Engineer: The target is a Rieske-like [2Fe-2S] domain-containing protein from Vibrio.

Target sequence: MAALTKVKLCQLDDLMPFLGATVLIEGEHVALFYIPDSGVYAVQDWDPIGKAYVMSRGIVGDIDGKMCVASPLYKQHFSLKSGQCLEDDAHCLKTWQVTVDDNQVCHLVEE

Starting minibinder: SIFRFDYDENDDENFKKFYEFLFEYFKGDPEQLEYIEKRYKVVLGFFEGKSEEEMKKLYKELYN

Co-folded model of the target and the binder:
């Protein structure tokens, strides 16, 4: 089992609630979403259905207890936790775990 | 609180309601509201099916 690696992202206060931000990590475009009282979520920015780097511009919200991001192009809903598309089992976004430490520093956890 | 999708509703309406939620959430913060408005215009461009060239022009106009 590989050791987990943490990559420093930003201060929590650098993130606007609910509005996605894009970061570039090892050549990958990652969309970050800060959801107050829940945490920080990371999904791939590439929309596999719309075929564009736009997930950070998606709208976020709740569907029956599931926090989701909807693409601005085709409006498919992807779970922020798992990346799974709610409408189409064939599509899943890559996700990363984000931690927020006692100094309000966000880290991305890599495999 | 968080925005709640109406899964059965038209996608355009959920999009509009999300931004209405944001404008209320950030009410009284004009700098953040300006940022949100620019963000909304970019997303509308994607929604309207603007070409890559049209999106580049829009992005330059909003952020330059």
């Amino acid at each position: 089992m590989a050791a987990l690696t943490k990559v420093k992202l930003c201060q929590l206060d650098d993130l606007m609630p609910f509005l996605g931000a894009t970061v570039l990590i090892e050549g990958e475009h990652v969309a970050l979403f800060y959801i107050p009282d829940s945490g920080v979520y990371a999904v791939q920015d590439w929309d596999p259905i719309g075929k564009a780097y736009v997930m950070s511009r998606g709208i976020v919200g709740d569907i029956d207890g599931k926090m989701c991001v909807a693409s601005p192009l085709y409006k498919q809903h992807f779970s922020l936790k798992s990346g799974q598309c709610l409408e189409d089992d064939a599509h899943c976004l890559k996700t990363w775990q984000v931690t927020v430490d006692d100094n309000q520093v966000c880290h991305l956890v890599e495999e | 609180s968080i925005f709640r999708f109406d899964y059965d509703e038209n996608d355009d309406e959920n999009f509009k309601k999300f931004y209405e939620f944001l404008f209320e959430y950030f009410k009284g913060d004009p700098e953040q509201l300006e940022y949100i408005e620019k963000r909304y215009k970019v997303v509308l461009g994607f929604f309207e099916g603007k070409s890559e060239e049209e999106m580049k022009k829009l992005y330059k106009e909003l952020y330059n």

Analyst: Every structure and outcome here is a computed view of the interface, not a laboratory measurement.

Engineer: Binder Y25, in helix 1, rests on target P17 and F18, and binder I36, in helix 2, on target M16. Should Y25N+I36S be adopted or avoided?

Analyst: Avoided: predicted binding drops sharply, and the mutant has no reliable placement. Small polar side chains probably cover this hydrophobic loop poorly, though either edit could be responsible.

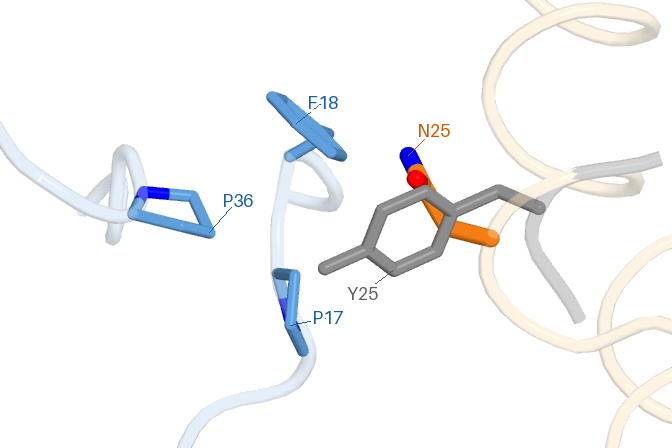
Y25N overlaid on the parent's pose near target P17, F18 and P36, with the old side chain gray, the new one orange and target residues blue. The close-ups each come from a single predicted structure, whose polar contacts are dashed; the text goes by what most predictions agree on, which may be fewer bonds.

Engineer: Binder loop residue Y7 touches target I63 and H77 and hydrogen-bonds to E87. Binder F46, in helix 2, meets target V54, R57 and L73. What's the verdict on Y7E+F46Y?

Analyst: Favourable: predicted binding improves, and this becomes the parent sequence. E7 keeps target I63 but sits near the like-charged D64, while Y46 trades target R57 for P72. Binder F47 also reaches that proline, so better packing there may help, but neither edit is isolated.

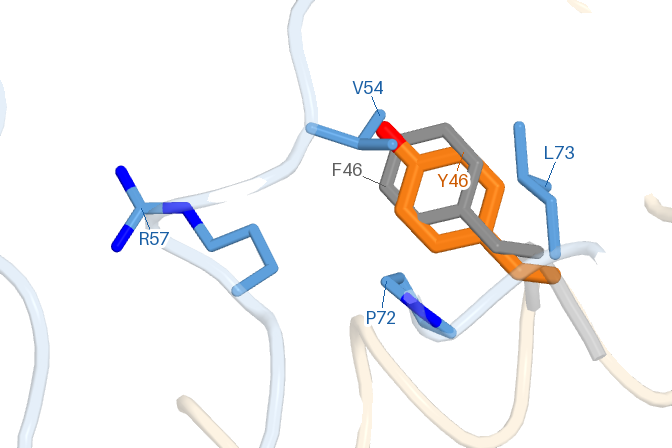
F46Y beside target V54, R57, P72 and L73.

Engineer: Binder loop residue I2 contacts target F18, G61 and M67. What is the expected outcome of I2N?

Analyst: Probably unchanged binding, so the parent sequence stays. N2 retains only target M67, suggesting that the isoleucine's other contacts add little.

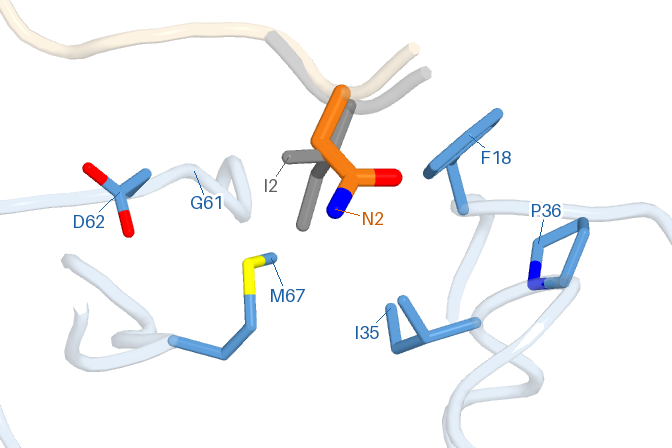
I2N near target F18, G61 and M67.

Engineer: Binder N14 grazes target I59, binder L22 lies against target F18 and L19, and binder I36 against target M16 and L19. Characterise the effect of N14Q+L22Y+I36K.

Analyst: Unfavourable: modelled binding suffers badly, and no dependable pose emerges. A bulkier ring or a charge may disrupt the hydrophobic packing, but the edits can't be separated.

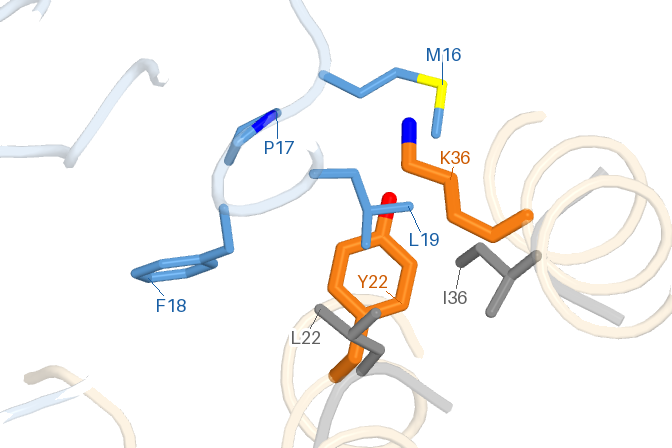
L22Y and I36K beside target M16, P17, F18 and L19.

Engineer: Binder N14, in helix 1, only brushes target I59. Is N14E expected to enhance or reduce affinity?

Analyst: Expected to reduce it. E14 skims target I59 and H77, while binder F18 loses target F18 and other contacts shift. The local contacts don't clearly explain the decline.

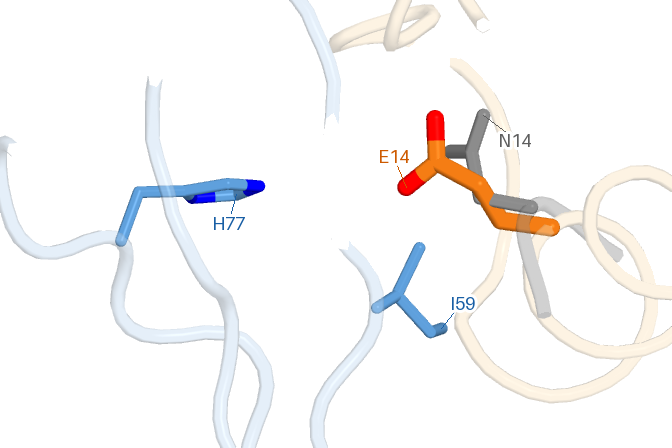
N14E near target I59 and H77.

Engineer: Binder F26, in helix 1, covers target M16 and P17, and binder I36 meets target M16 and L19. Is binding better after F26P+I36V, or not?

Analyst: It's predicted to be worse. P26 makes no lasting contact, and V36 scarcely reaches target L19. Both let go of target M16, a plausible cost, and proline may also distort the helix.

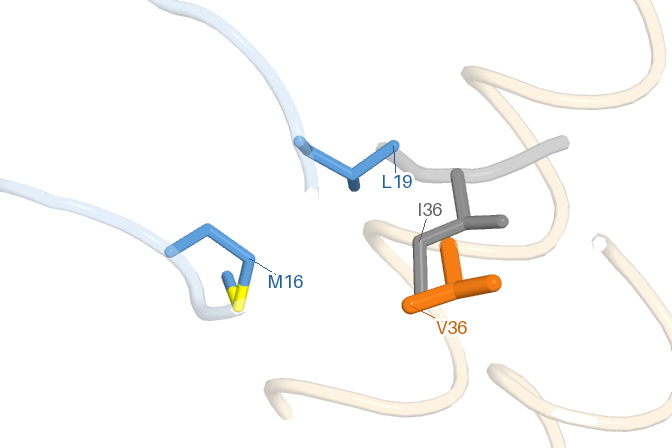
I36V beside target M16 and L19.

Engineer: Binder loop residue R4 grazes target D62, while binder L22 and I36 together cover target M16, F18 and L19. Should R4Y+L22I+I36M be adopted or avoided?

Analyst: Avoided, since computed binding drops. Y4 settles against target D62, and I22 and M36 keep the same partners, but binder I2 loses target F18 and G61. Side-chain shape may matter as well as hydrophobicity, though no single cause stands out.

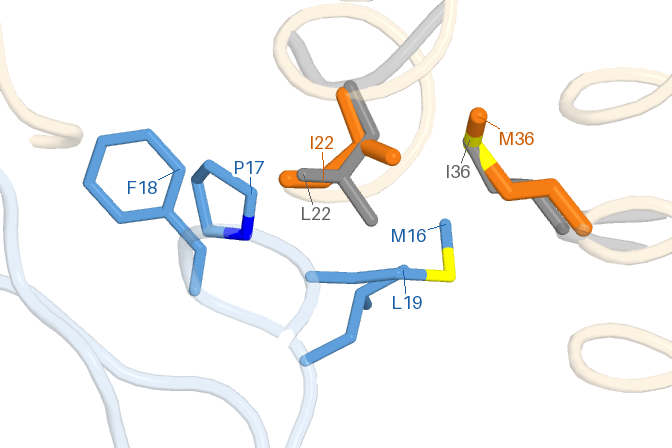
L22I and I36M beside target M16, P17, F18 and L19.

Engineer: Binder F18, in helix 1, sits against the target's own F18, I59 and V60. Binder Y46 touches target V54, P72 and L73. What's the verdict on F18V+Y46F?

Analyst: Unfavourable, with far weaker predicted binding. The mutant can't be placed with confidence. The starting design docks with F46, so suspicion falls mainly on losing the large ring at binder position 18.

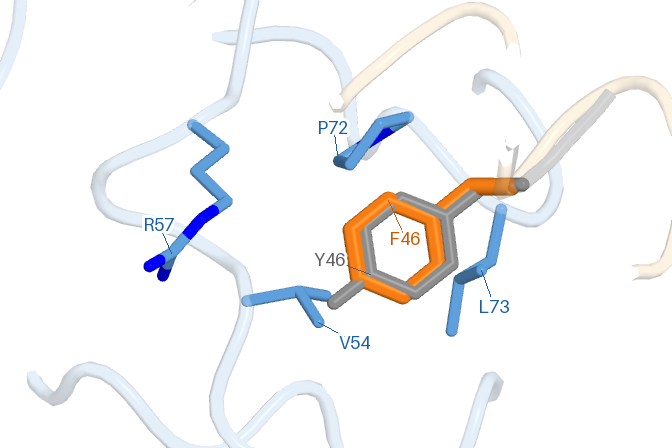
Y46F beside target V54, R57, P72 and L73.

Engineer: Binder D11, in helix 1, leans on target K75. What is the expected outcome of D11A?

Analyst: Probably diminished binding. A11 only brushes target I59 and Y74. In this parent sequence, losing the contact with the target lysine may be the cost.

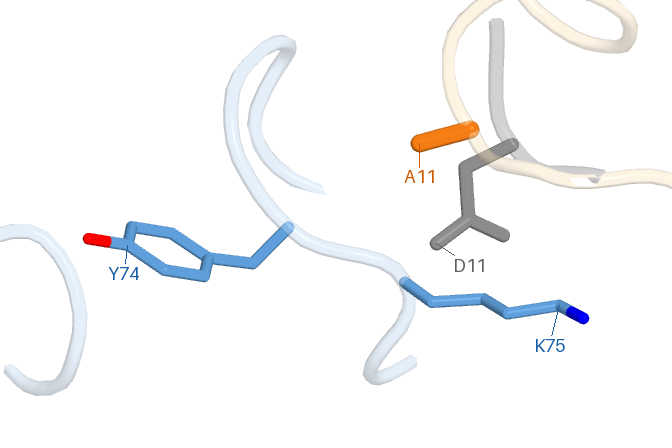
D11A near target Y74 and K75.

Engineer: Binder I2 touches target F18, G61 and M67, and binder F26 touches target M16 and P17. Characterise the effect of I2N+F26Y.

Analyst: Neutral: predicted binding is about the same, and neither edit is kept. N2 holds only target M67. Y26 contacts target M16 and L19 and hydrogen-bonds to the P17 backbone. Since I2N alone is neutral, tyrosine seems tolerated, without a clear gain from its new bond.

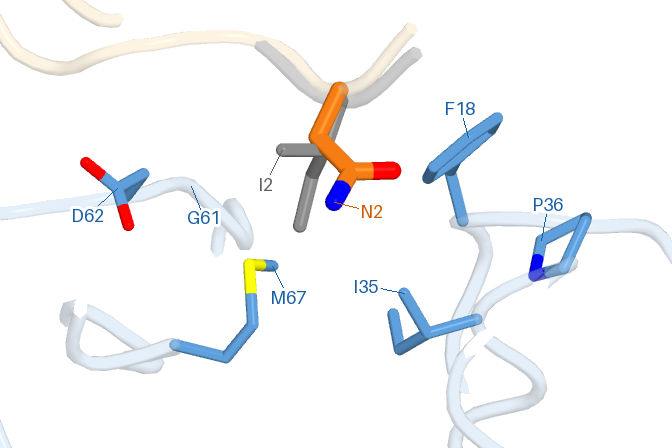
I2N near target F18, G61 and M67.

Engineer: Binder F15, in helix 1, contacts target I59, A70, P72 and K75. Is F15I expected to enhance or reduce affinity?

Analyst: Expected to enhance it, so F15I joins the parent sequence. I15 keeps only target I59, while binder V43 gains target R57. The smaller side chain may let the helices seat better despite touching less itself.

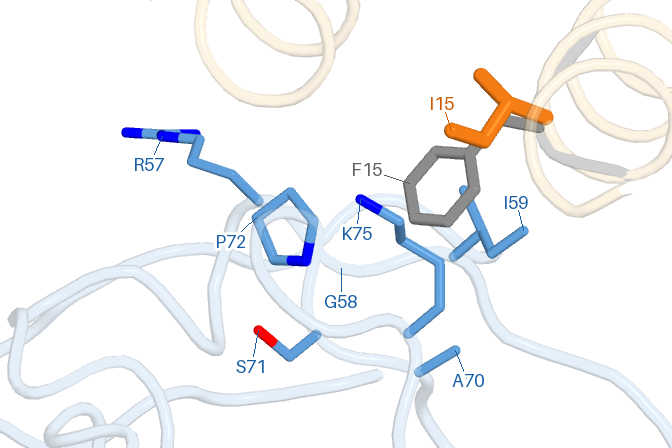
F15I among target I59, A70, P72 and K75.

Engineer: Binder F18 spans target F18, I59 and V60. Is binding better after F18M, or not?

Analyst: It's predicted to be far worse. M18 keeps target I59 and V60 but misses target F18. A flexible chain apparently can't replace a flat ring bridging the target's loop and strand.

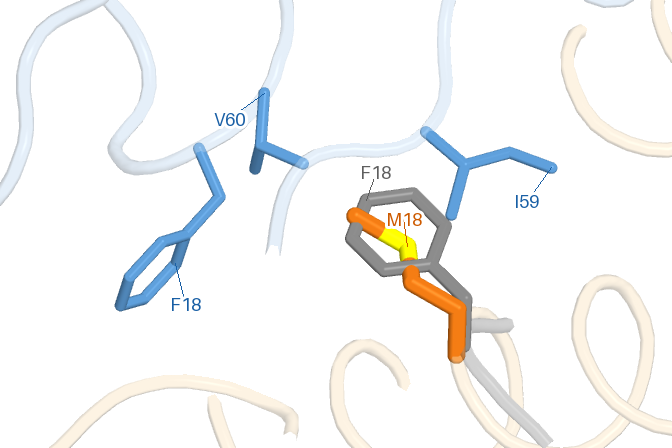
Binder edit F18M beside target F18, I59 and V60.

Engineer: Binder E7 touches target I63, and binder Y19 skims target L19 and I59. Binder R39, in helix 2, contacts target L19 and R57 and hydrogen-bonds to the G20 and S56 backbones. Should E7V+Y19L+R39Q be adopted or avoided?

Analyst: Avoided: modelled binding falls steeply. V7 keeps target I63, L19 of the binder has no stable partner, and Q39 touches target L19 and hydrogen-bonds to R57. Losing arginine's backbone bonds may outweigh relief from like charges, though the other edits could contribute.

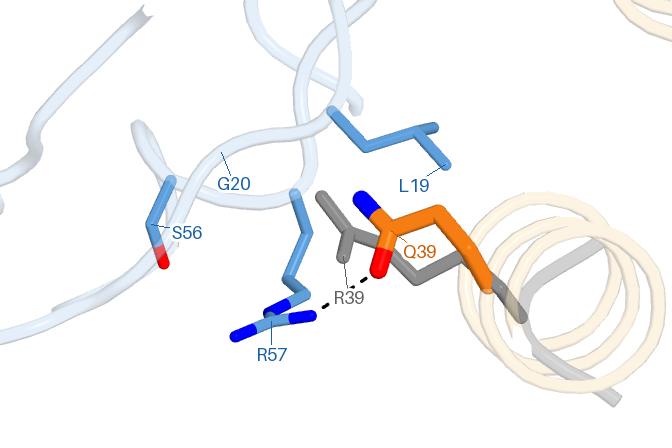
R39Q among target L19, G20, S56 and R57.

Engineer: Binder I15 rests on target I59, and binder F26 on target M16 and P17. What's the verdict on I15F+F26L?

Analyst: Unfavourable, with much weaker computed binding. F15 regains target P72 and K75, while L26 loses target M16. Undoing a helpful edit and removing the ring at position 26 may both contribute.

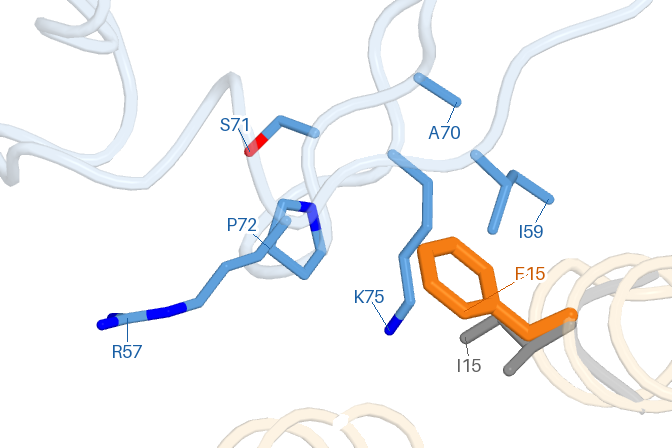
I15F among target I59, A70, P72 and K75.

Engineer: Binder loop residue F5 lies across target I59, V60, G61, I63, A70 and H77, with a backbone hydrogen bond to D62. Binder F18 meets target F18, I59 and V60. What is the expected outcome of F5Y+F18V?

Analyst: Probably greatly diminished binding. No trustworthy pose appears, as with the earlier F18V mutant. That edit may be enough to explain it, leaving the effect of Y5 unknown.

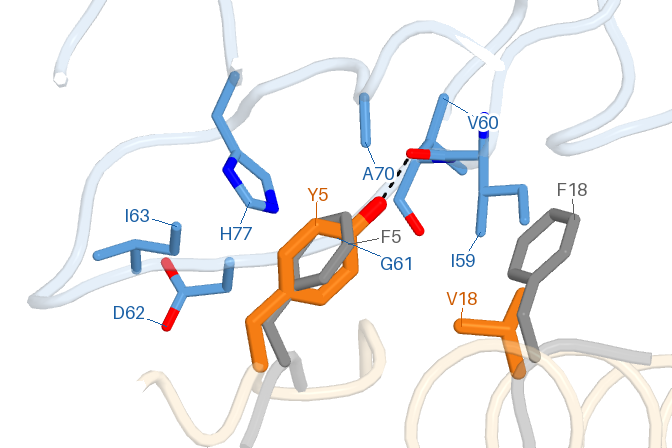
F5Y and F18V near target I59, V60, D62, I63 and H77.

Engineer: Binder F18 still bridges target F18, I59 and V60 in the parent sequence. Characterise the effect of F18T.

Analyst: Unfavourable: predicted binding suffers severely, and the mutant's placement is uncertain. Threonine is probably too short and polar, consistent with methionine and valine also failing to replace the ring.

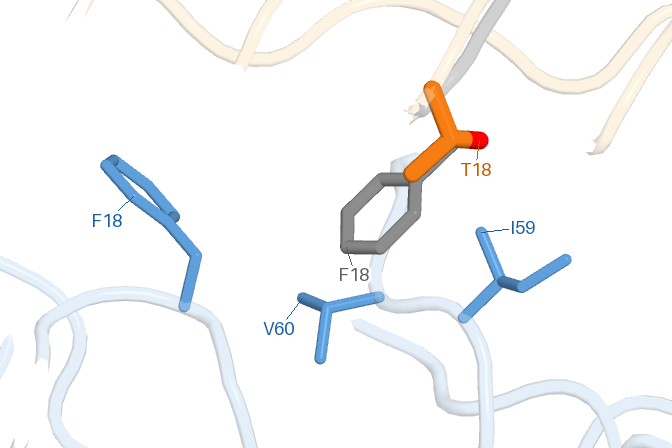
Binder edit F18T beside target F18, I59 and V60.

Engineer: Binder D11 touches target K75, binder F26 covers target M16 and P17, and binder K60, in helix 3, has no consistent contact. Is D11A+F26Y+K60E expected to enhance or reduce affinity?

Analyst: Expected to enhance it, and all three are kept. Here A11 retains target K75, while Y26 contacts target M16 and L19 and hydrogen-bonds to the P17 backbone. E60 still lacks a regular partner. On the earlier parent sequence D11A hurts and F26Y appears neutral, so context may matter, and no single edit earns the credit.

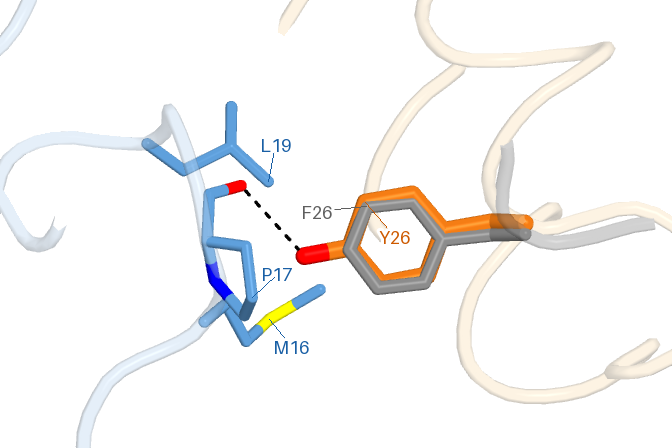
F26Y beside target M16, P17 and L19.

Engineer: Which design is best overall?

Analyst: The one carrying Y7E+D11A+F15I+F26Y+F46Y+K60E, predicted to bind far better than the start, with a confidently modelled interface.

Final sequence: SIFRFDEDENADENIKKFYEFLFEYYKGDPEQLEYIEKRYKVVLGYFEGKSEEEMKKLYEELYN

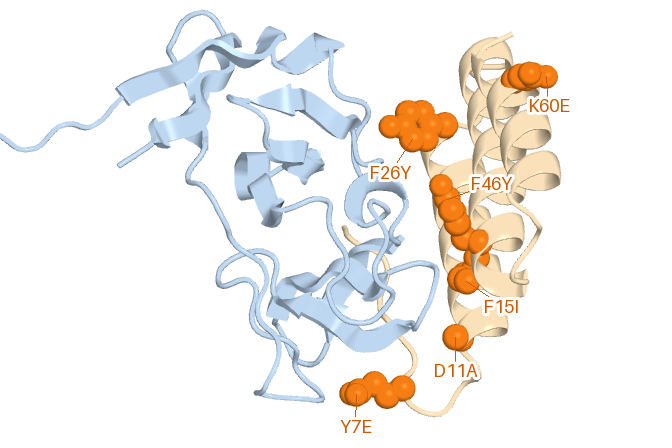
The final complex, with the target pale blue, the binder pale orange and side chains that differ from the start as orange spheres.

Engineer: What does this target want from a binder?

Analyst: The predictions most clearly favour phenylalanine at binder position 18, bridging target F18, I59 and V60, and isoleucine over phenylalanine at position 15. Binder F3 and F5 pair with the backbone of target D62, with the F5 ring lying across the strands.

From combined edits, and so less certainly, they favour covering the target's M16 to L19 loop with binder L22, I36 and aromatic rings at 25 and 26. They also favour keeping binder R39 for its bonds to the target backbone, and binder Y46 against target V54, P72 and L73.

They argue against replacing binder F18, putting glutamate at 14, or bringing small polar residues, charge or proline into the hydrophobic patch. Fit seems to matter more than how many residues a side chain touches.